# Designing a minibinder against a ubiquitin fusion degradation protein

The target is a ubiquitin fusion degradation protein from Cryptophyceae, possibly one domain of it.

Target sequence: MKRLEFTLKTYPLSFIGKSFLENGDKIVLPQSILNYLNQNDDLNPIIFEILNLDNNKKCHCGVYEFTSDDGCAYIPYWMFKNLEINEGSPLCFIQKCLEKGYFLKIQPQQKEFFQISNPKAILELNLRKYTSLTKKNTISIEYNNNIYWLNIVEVKPGNAINIIDTDLNLEICDI

Starting binder, a 76-residue minibinder and the first baseline: MEEVEILYDSDGNEVTLQPIRRGPGEFSFFLLRPARDADGEEVNRLILVTPEELEDPVLRRAARRALDRVLREAAQ

Co-folded model of the target and the binder:
Amino acid sequence: MKRLEFTLKTYPLSFIGKSFLENGDKIVLPQSILNYLNQNDDLNPIIFEILNLDNNKKCHCGVYEFTSDDGCAYIPYWMFKNLEINEGSPLCFIQKCLEKGYFLKIQPQQKEFFQISNPKAILELNLRKYTSLTKKNTISIEYNNNIYWLNIVEVKPGNAINIIDTDLNLEICDI
Amino acid sequence: MEEVEILYDSDGNEVTLQPIRRGPGEFSFFLLRPARDADGEEVNRLILVTPEELEDPVLRRAARRALDRVLREAAQ
């Protein structure tokens, strides 16, 4: 059973009117990717590692839909920041099976986050927009029309985890 | 409906070649072939190429023949 790998030019989700996906990790890929994935028996859940081959920075993603033009992927802004790329940059996508996570330690970047009355509940709700989490990434969530940036300090097991339908032990650390 | 072609490269590996229309009279190709990922593990690599971007001469010739075919068909 061989995992699929491909390279696509990457563009902001706003280019296709899907900015509602910005605070999650679900991307838009071409239909052709799905056609070649259907030749592999192990497709559930669909998760890709996204790798910048120039600097070895990486993150992971789920897929919202397979509707982009061939050669193009549409990704959230936090991926541009973490991978250190500009629009139109090529990225390598590698199909992965991630283990289900059981532990997450995050560090908010903004003191305003700690003014939220129940920050753990807000995190758990907003992390439902993420399929996966990768150690050393910085991700975004939205609450009350504010964007909060969160460093992923530690995940267990390994360095990246599947968080679909998982019970995570969540730890929030100080700035 | 662009037809998928299964062929063998210069090393005897099975490869899939599929023409993809990019616009009027403009085609590229999906090439699916075995490869190793950044960690050295086996993958199937899918790339979008033109015939001129292929270094393997067997694949380049096959892609050029397929290009000529699809251009003729698109002209009709």

Every structure and outcome below was computed: each effect reflects how a structure prediction model judged the interface, and no experiment has confirmed any of them.

## Strand 4 beside E5

The first candidate carried two neighboring replacements in the binder's fourth strand, R45→A and L46→I. Computed binding went down sharply, and the baseline stayed as it was. In the baseline, binder R45 formed a salt bridge with target E5, while L46 made a backbone hydrogen bond to E5 and rested its side chain on target Y36. With both changed, the model no longer settled on a reliable placement. Alanine has no charge to offer E5, which may have contributed, but the pair cannot be separated.

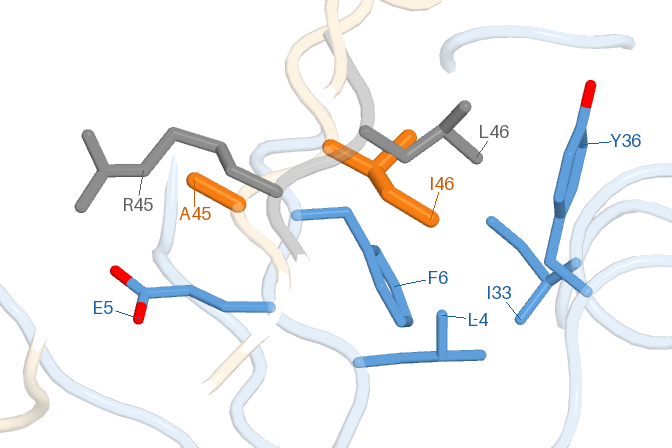
Binder replacements R45→A and L46→I beside target E5 and Y36, with the old side chains in gray, the new ones in orange and the target in blue. In every panel, a dashed line is a polar contact in that particular model; the discussion ignores those that don't recur across predictions.

## The sheet face around Y36 and D70

The next candidate combined T16→R and Q18→T in strand 2, L32→Y in strand 3 and A38→V in the loop after it. It was predicted to bind better, so all four replacements were carried forward. T18 kept the hydrogen bond to target Y36 that Q18 had made, and Y32 still lay against Y36, now with an aromatic ring. V38 rested on target L51, which A38 had only grazed, and the unchanged binder L48 gained contact with target D70. R16 had no lasting contact. The larger nonpolar side chain at 38 probably helped, though the four changes were not tested apart.

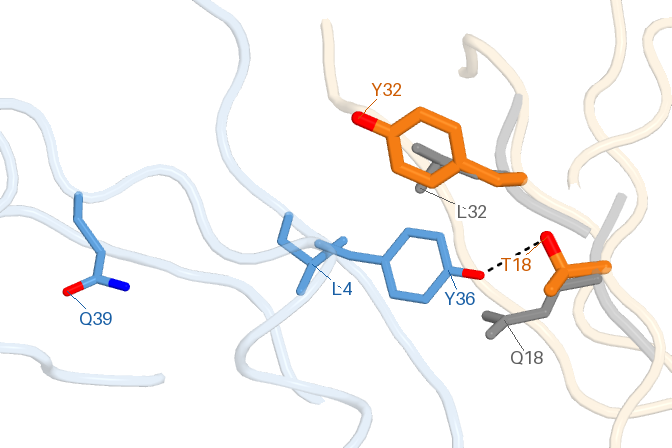
Binder replacements Q18→T and L32→Y near target L4, Y36 and Q39.

On that new baseline, a candidate brought together R22→E, F30→L, N44→E and L71→V. By the model, it was far less likely to bind, and it was set aside. R22 had used its side chain to hydrogen-bond the backbone of target D70. F30 had covered target S32, Y36 and D70, and N44 had touched target K2 while its backbone paired with R3 and E5. L71, in the first helix, had no steady contact. No dependable pose remained. Placing an acidic E22 near the acidic D70 is a plausible source of repulsion, but only one among four changes.

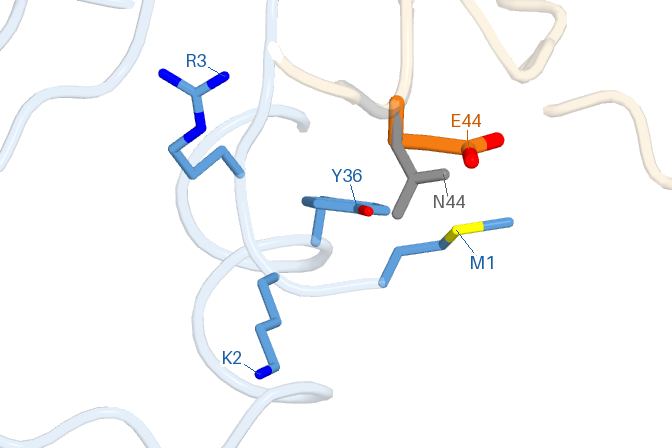
Binder replacement N44→E near target K2 and R3.

F30→H, Y32→A, P34→A and L46→V came next, all in strands 3 and 4. Computed binding was essentially unchanged, and the baseline was kept. H30 gave up F30's contacts with target S32 and D70 but hydrogen-bonded to Y36 and stayed against it. A32 merely brushed Y36, and A34 lost a slight touch on K2. V46 preserved the backbone bond to E5 and the contact with Y36, and added one with L4. Elsewhere, binder I20 reached D70 and D37 reached I94, while N44 let go of K2. Gains and losses may simply have offset each other.

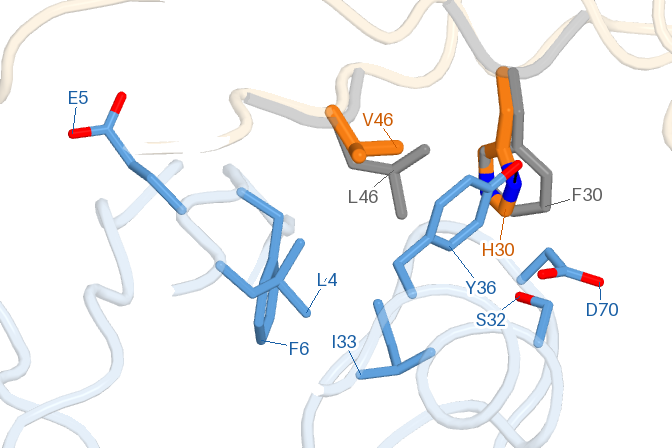
Binder replacements F30→H and L46→V around target L4, E5, S32, Y36 and D70.

Another candidate joined F30→Y with V43→S, N44→S and L48→Q. Its predicted affinity fell steeply, leaving the baseline in place. Beyond the roles of F30 and N44 already described, V43 had lain against target R3 and E5, and L48 against D70. The model found no trustworthy arrangement for the new set. Three of the four positions lost nonpolar surface or a larger polar side chain, which could have weakened the fit, but the contacts cannot say which change mattered.

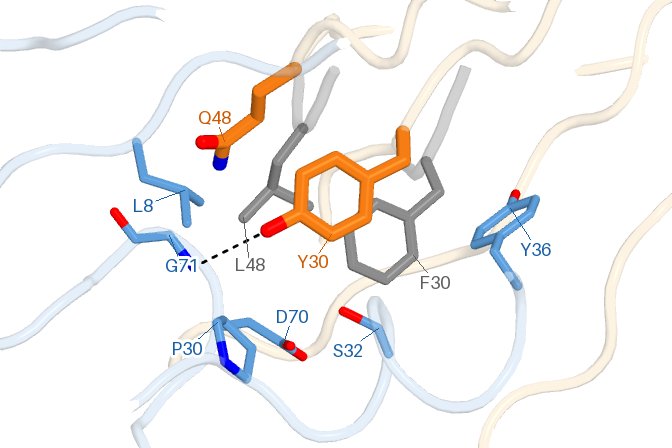
Binder replacements F30→Y and L48→Q near target S32, Y36, D70 and G71.

E2→D, R22→F, D39→S and L48→I were then tried together. The model expected this candidate to bind much worse, and nothing was carried forward. E2 had no steady target contact, and D39 only skimmed target K96. R22 had held the backbone of D70, and L48 had rested on the same residue. Again the predicted pose was unreliable. Phenylalanine cannot replace the side-chain hydrogen bond of R22, a possible factor among the four.

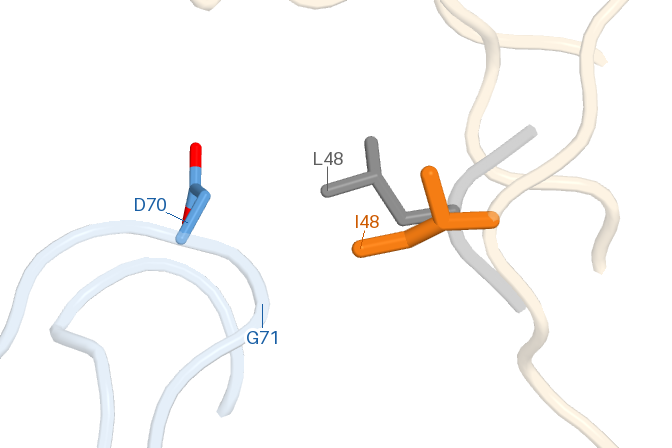
Binder replacement L48→I beside target D70 and G71.

## Strand 4 and the E5 strand

Two of those positions returned in a candidate with E2→R, D39→S, R45→I and L46→F. This set was expected to reduce affinity greatly, so the baseline did not move. The contacts at stake were R45's salt bridge with target E5, L46's backbone bond to E5 and its packing on Y36. No confident placement survived. Isoleucine, being uncharged, cannot pair with E5, although the larger F46 beside it may matter as much.

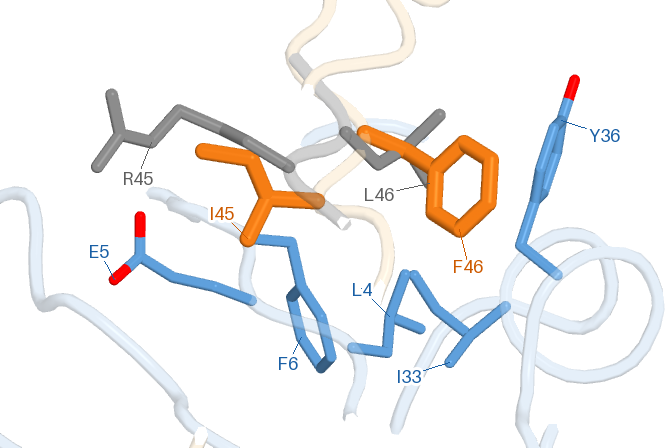
Binder replacements R45→I and L46→F, laid onto the baseline's pose near target E5 and Y36.

E2→T, R45→H, L46→K and L48→K formed the following candidate. Computed binding dropped by a large margin, and the baseline held. L46 and L48 had offered nonpolar side chains to target Y36 and D70, with R45 paired to E5 between them. The model could not place the altered binder reliably. A charged lysine is a poor substitute for leucine against the ring of Y36, which may be part of the cause.

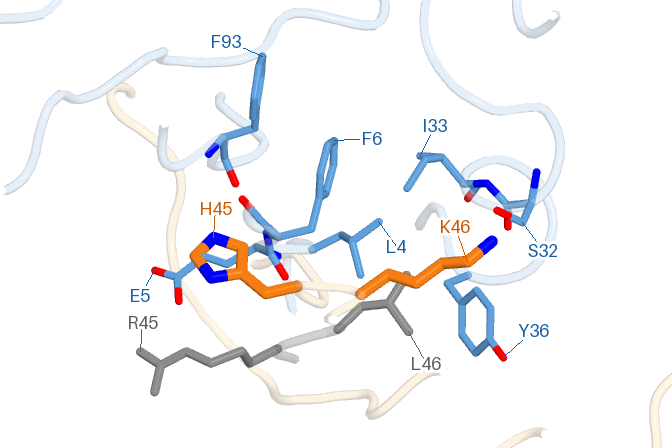
Binder replacements R45→H and L46→K, laid onto the baseline's pose near target E5, Y36 and F93.

## Positions 47 and 54

The next candidate changed I47→S in strand 4 and L54→I in a loop. It was predicted to bind better, and both replacements joined the baseline. Neither residue had steady contact with the target before or after. Nearby, binder E41 gained a salt bridge with target R3, while D37 lost its salt bridge with K96 and kept the one with R3. That exchange does not clearly explain the improvement.

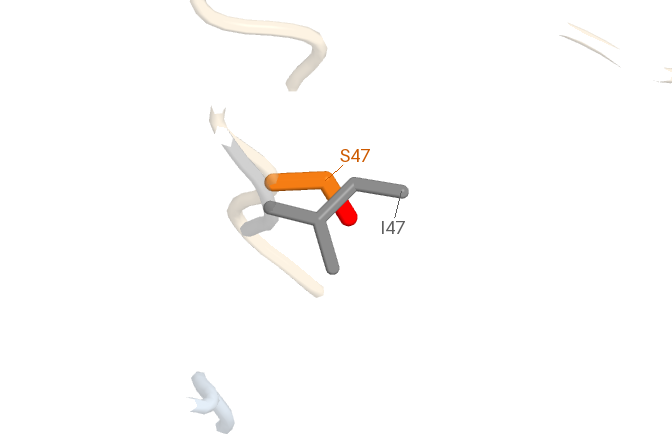
Binder replacement I47→S, with no target residue close enough to be drawn.

## Position 30 beside S32 and D70

F30→Y was now tried alone. The model rated this candidate more likely to bind, and Y30 became part of the baseline. The new ring still lay against target S32 and D70 and added a hydrogen bond to D70, although contact with Y36 was lost, as was E41's salt bridge with R3. The likely benefit is that tyrosine keeps an aromatic ring while adding a polar group beside an acidic residue.

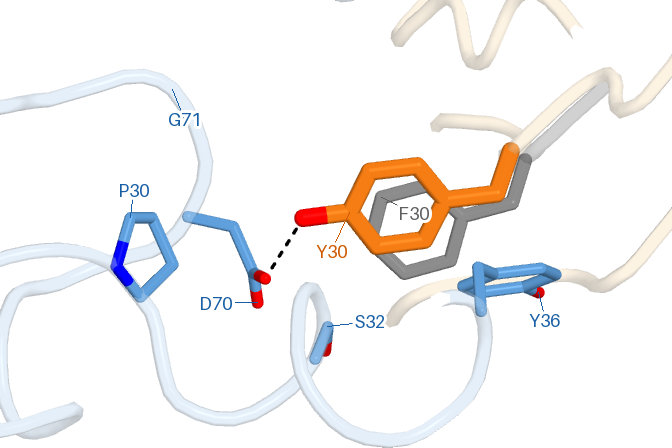
Binder replacement F30→Y near target S32, Y36 and D70.

## Strand 4 along K2, R3 and E5

V43→A was also a single replacement. Predicted binding fell heavily, and V43 was retained. Valine had rested firmly on target R3 and E5; alanine made only light contact with K2, R3 and E5, and binder Y32 lost its contact with L4. Since nothing else was changed, the drop belongs to this replacement, probably because the smaller side chain covers less of the target.

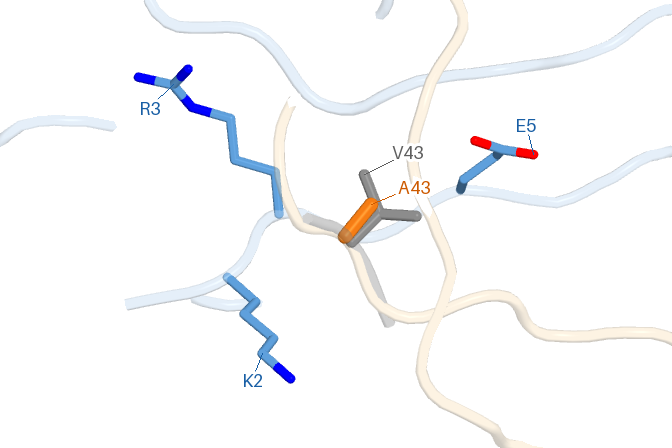
Binder replacement V43→A alongside target K2, R3 and E5.

D37→E, E41→D, R45→L and L46→H were grouped in the next candidate. It was predicted to bind far worse and was not kept. D37 had a salt bridge with target R3, and E41 sat at the edge of the same residue; both replacements preserved the negative charge. R45→L, however, removed the positive charge facing E5, and L46→H changed the side chain against Y36. No firm pose emerged. Losing the charge pair with E5 is a reasonable suspect, but not an isolated one.

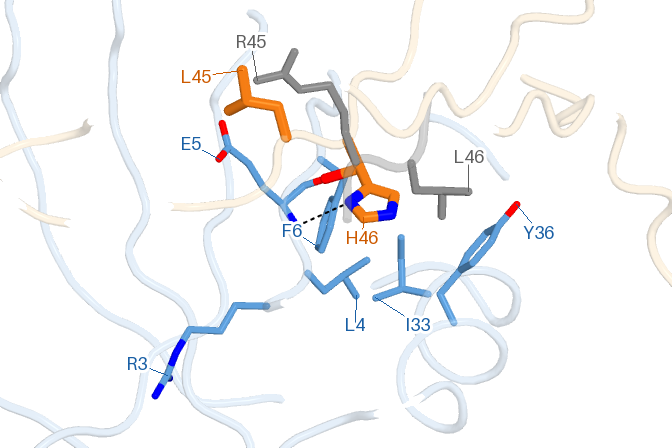
Binder replacements R45→L and L46→H near target R3, E5 and Y36.

## The two tyrosines in strand 3

A candidate with R22→H and Y30→K followed. Its computed binding was much lower, so Y30 and R22 stayed. K30 formed a salt bridge with target D70, hydrogen-bonded to S32 and touched Y36. D37 gained contact with I94 and a salt bridge with K96, which D39 also paired with. Against that, T18 lost its hydrogen bond to Y36, L48 left D70, and H22 lacked R22's slight touch there. Contacts alone do not account for so large a fall; losing the aromatic ring at 30 may be involved.

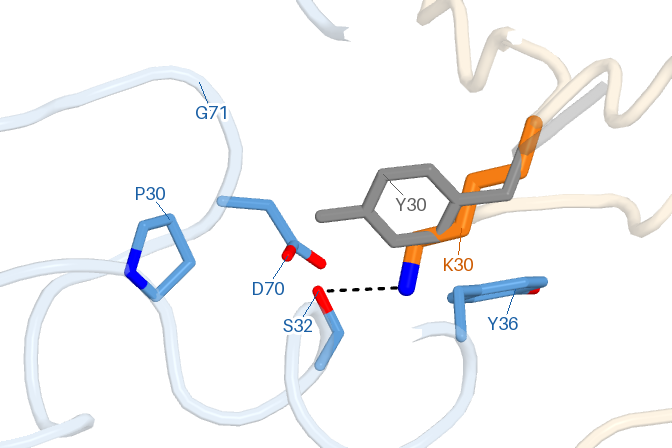
Binder replacement Y30→K near target S32, Y36 and D70.

M1→R and Y32→E were paired next. This candidate was predicted to bind worse, and the baseline remained. Position 1 had no steady contact either way. E32 still touched target Y36 but lost L4, even as Y30 gained Y36 and D37 gained I94 and a salt bridge with K96. A charged glutamate probably suits nonpolar L4 less well than tyrosine's ring.

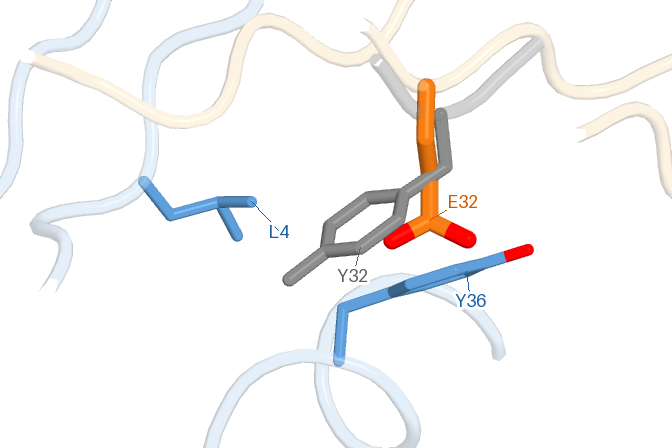
Binder replacement Y32→E beside target L4 and Y36.

## The K2 edge

M1→A and E42→K made up the other candidate at this end of the interface. Computed binding went down greatly, and neither replacement was adopted. E42 had rested on target K2, whereas M1 had no lasting contact. The model lost its reliable pose. Lysine facing lysine brings like charges together, a likely though unisolated reason.

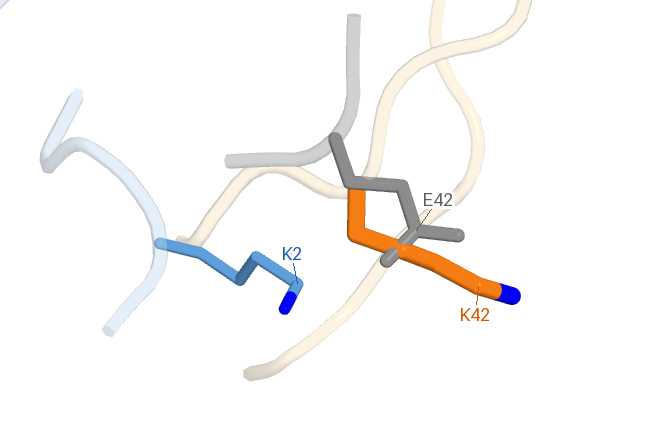
Binder replacement E42→K beside target K2.

The overall best was therefore the baseline set by F30→Y, which also carries T16→R, Q18→T, L32→Y, A38→V, I47→S and L54→I. It is predicted to bind far better than the starting binder.

Final binder: MEEVEILYDSDGNEVRLTPIRRGPGEFSFYLYRPARDVDGEEVNRLSLVTPEEIEDPVLRRAARRALDRVLREAAQ

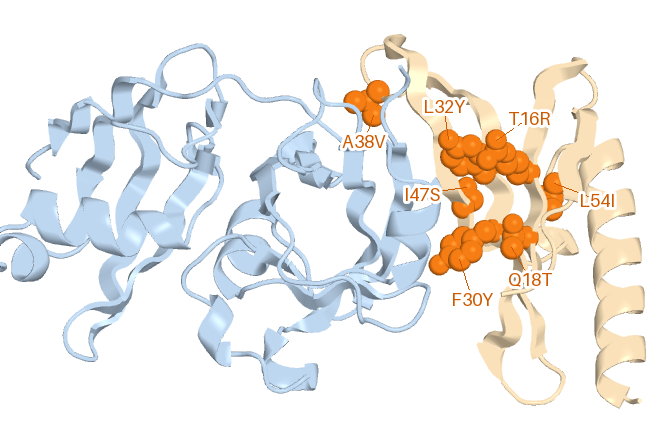
The whole final complex, with the target in pale blue, the binder in pale orange and the side chains that differ from the start as orange spheres.

## What this target wants from a binder

The predictions favor a binder whose strand 4 runs along target K2, R3 and E5 while strand 3 covers Y36, S32 and D70. The clearest lessons come from single replacements: position 43 needs valine's bulk rather than alanine, and position 30 does better with tyrosine than phenylalanine.

Other lessons are less certain because changes came together. Position 45 appears to want arginine's positive charge opposite E5; every candidate that lost it fell far, but position 46 changed each time too. At 46, a nonpolar side chain against Y36 looks sensible: valine appeared in a candidate that held even, while isoleucine and phenylalanine appeared in ones that fell. Position 32 favors tyrosine over glutamate near L4 and Y36, and 42 seems better acidic than basic beside K2. Keeping R22, N44 and L48 is the cautious choice, since no candidate that changed them improved.

What to avoid, by these predictions, is trimming V43, placing lysine against K2, or trading the aromatic ring at 30 for a charge merely because D70 is near. New salt bridges did not guarantee a better prediction, and two replacements without target contact accompanied a gain, so a contact list is a guide rather than a full explanation.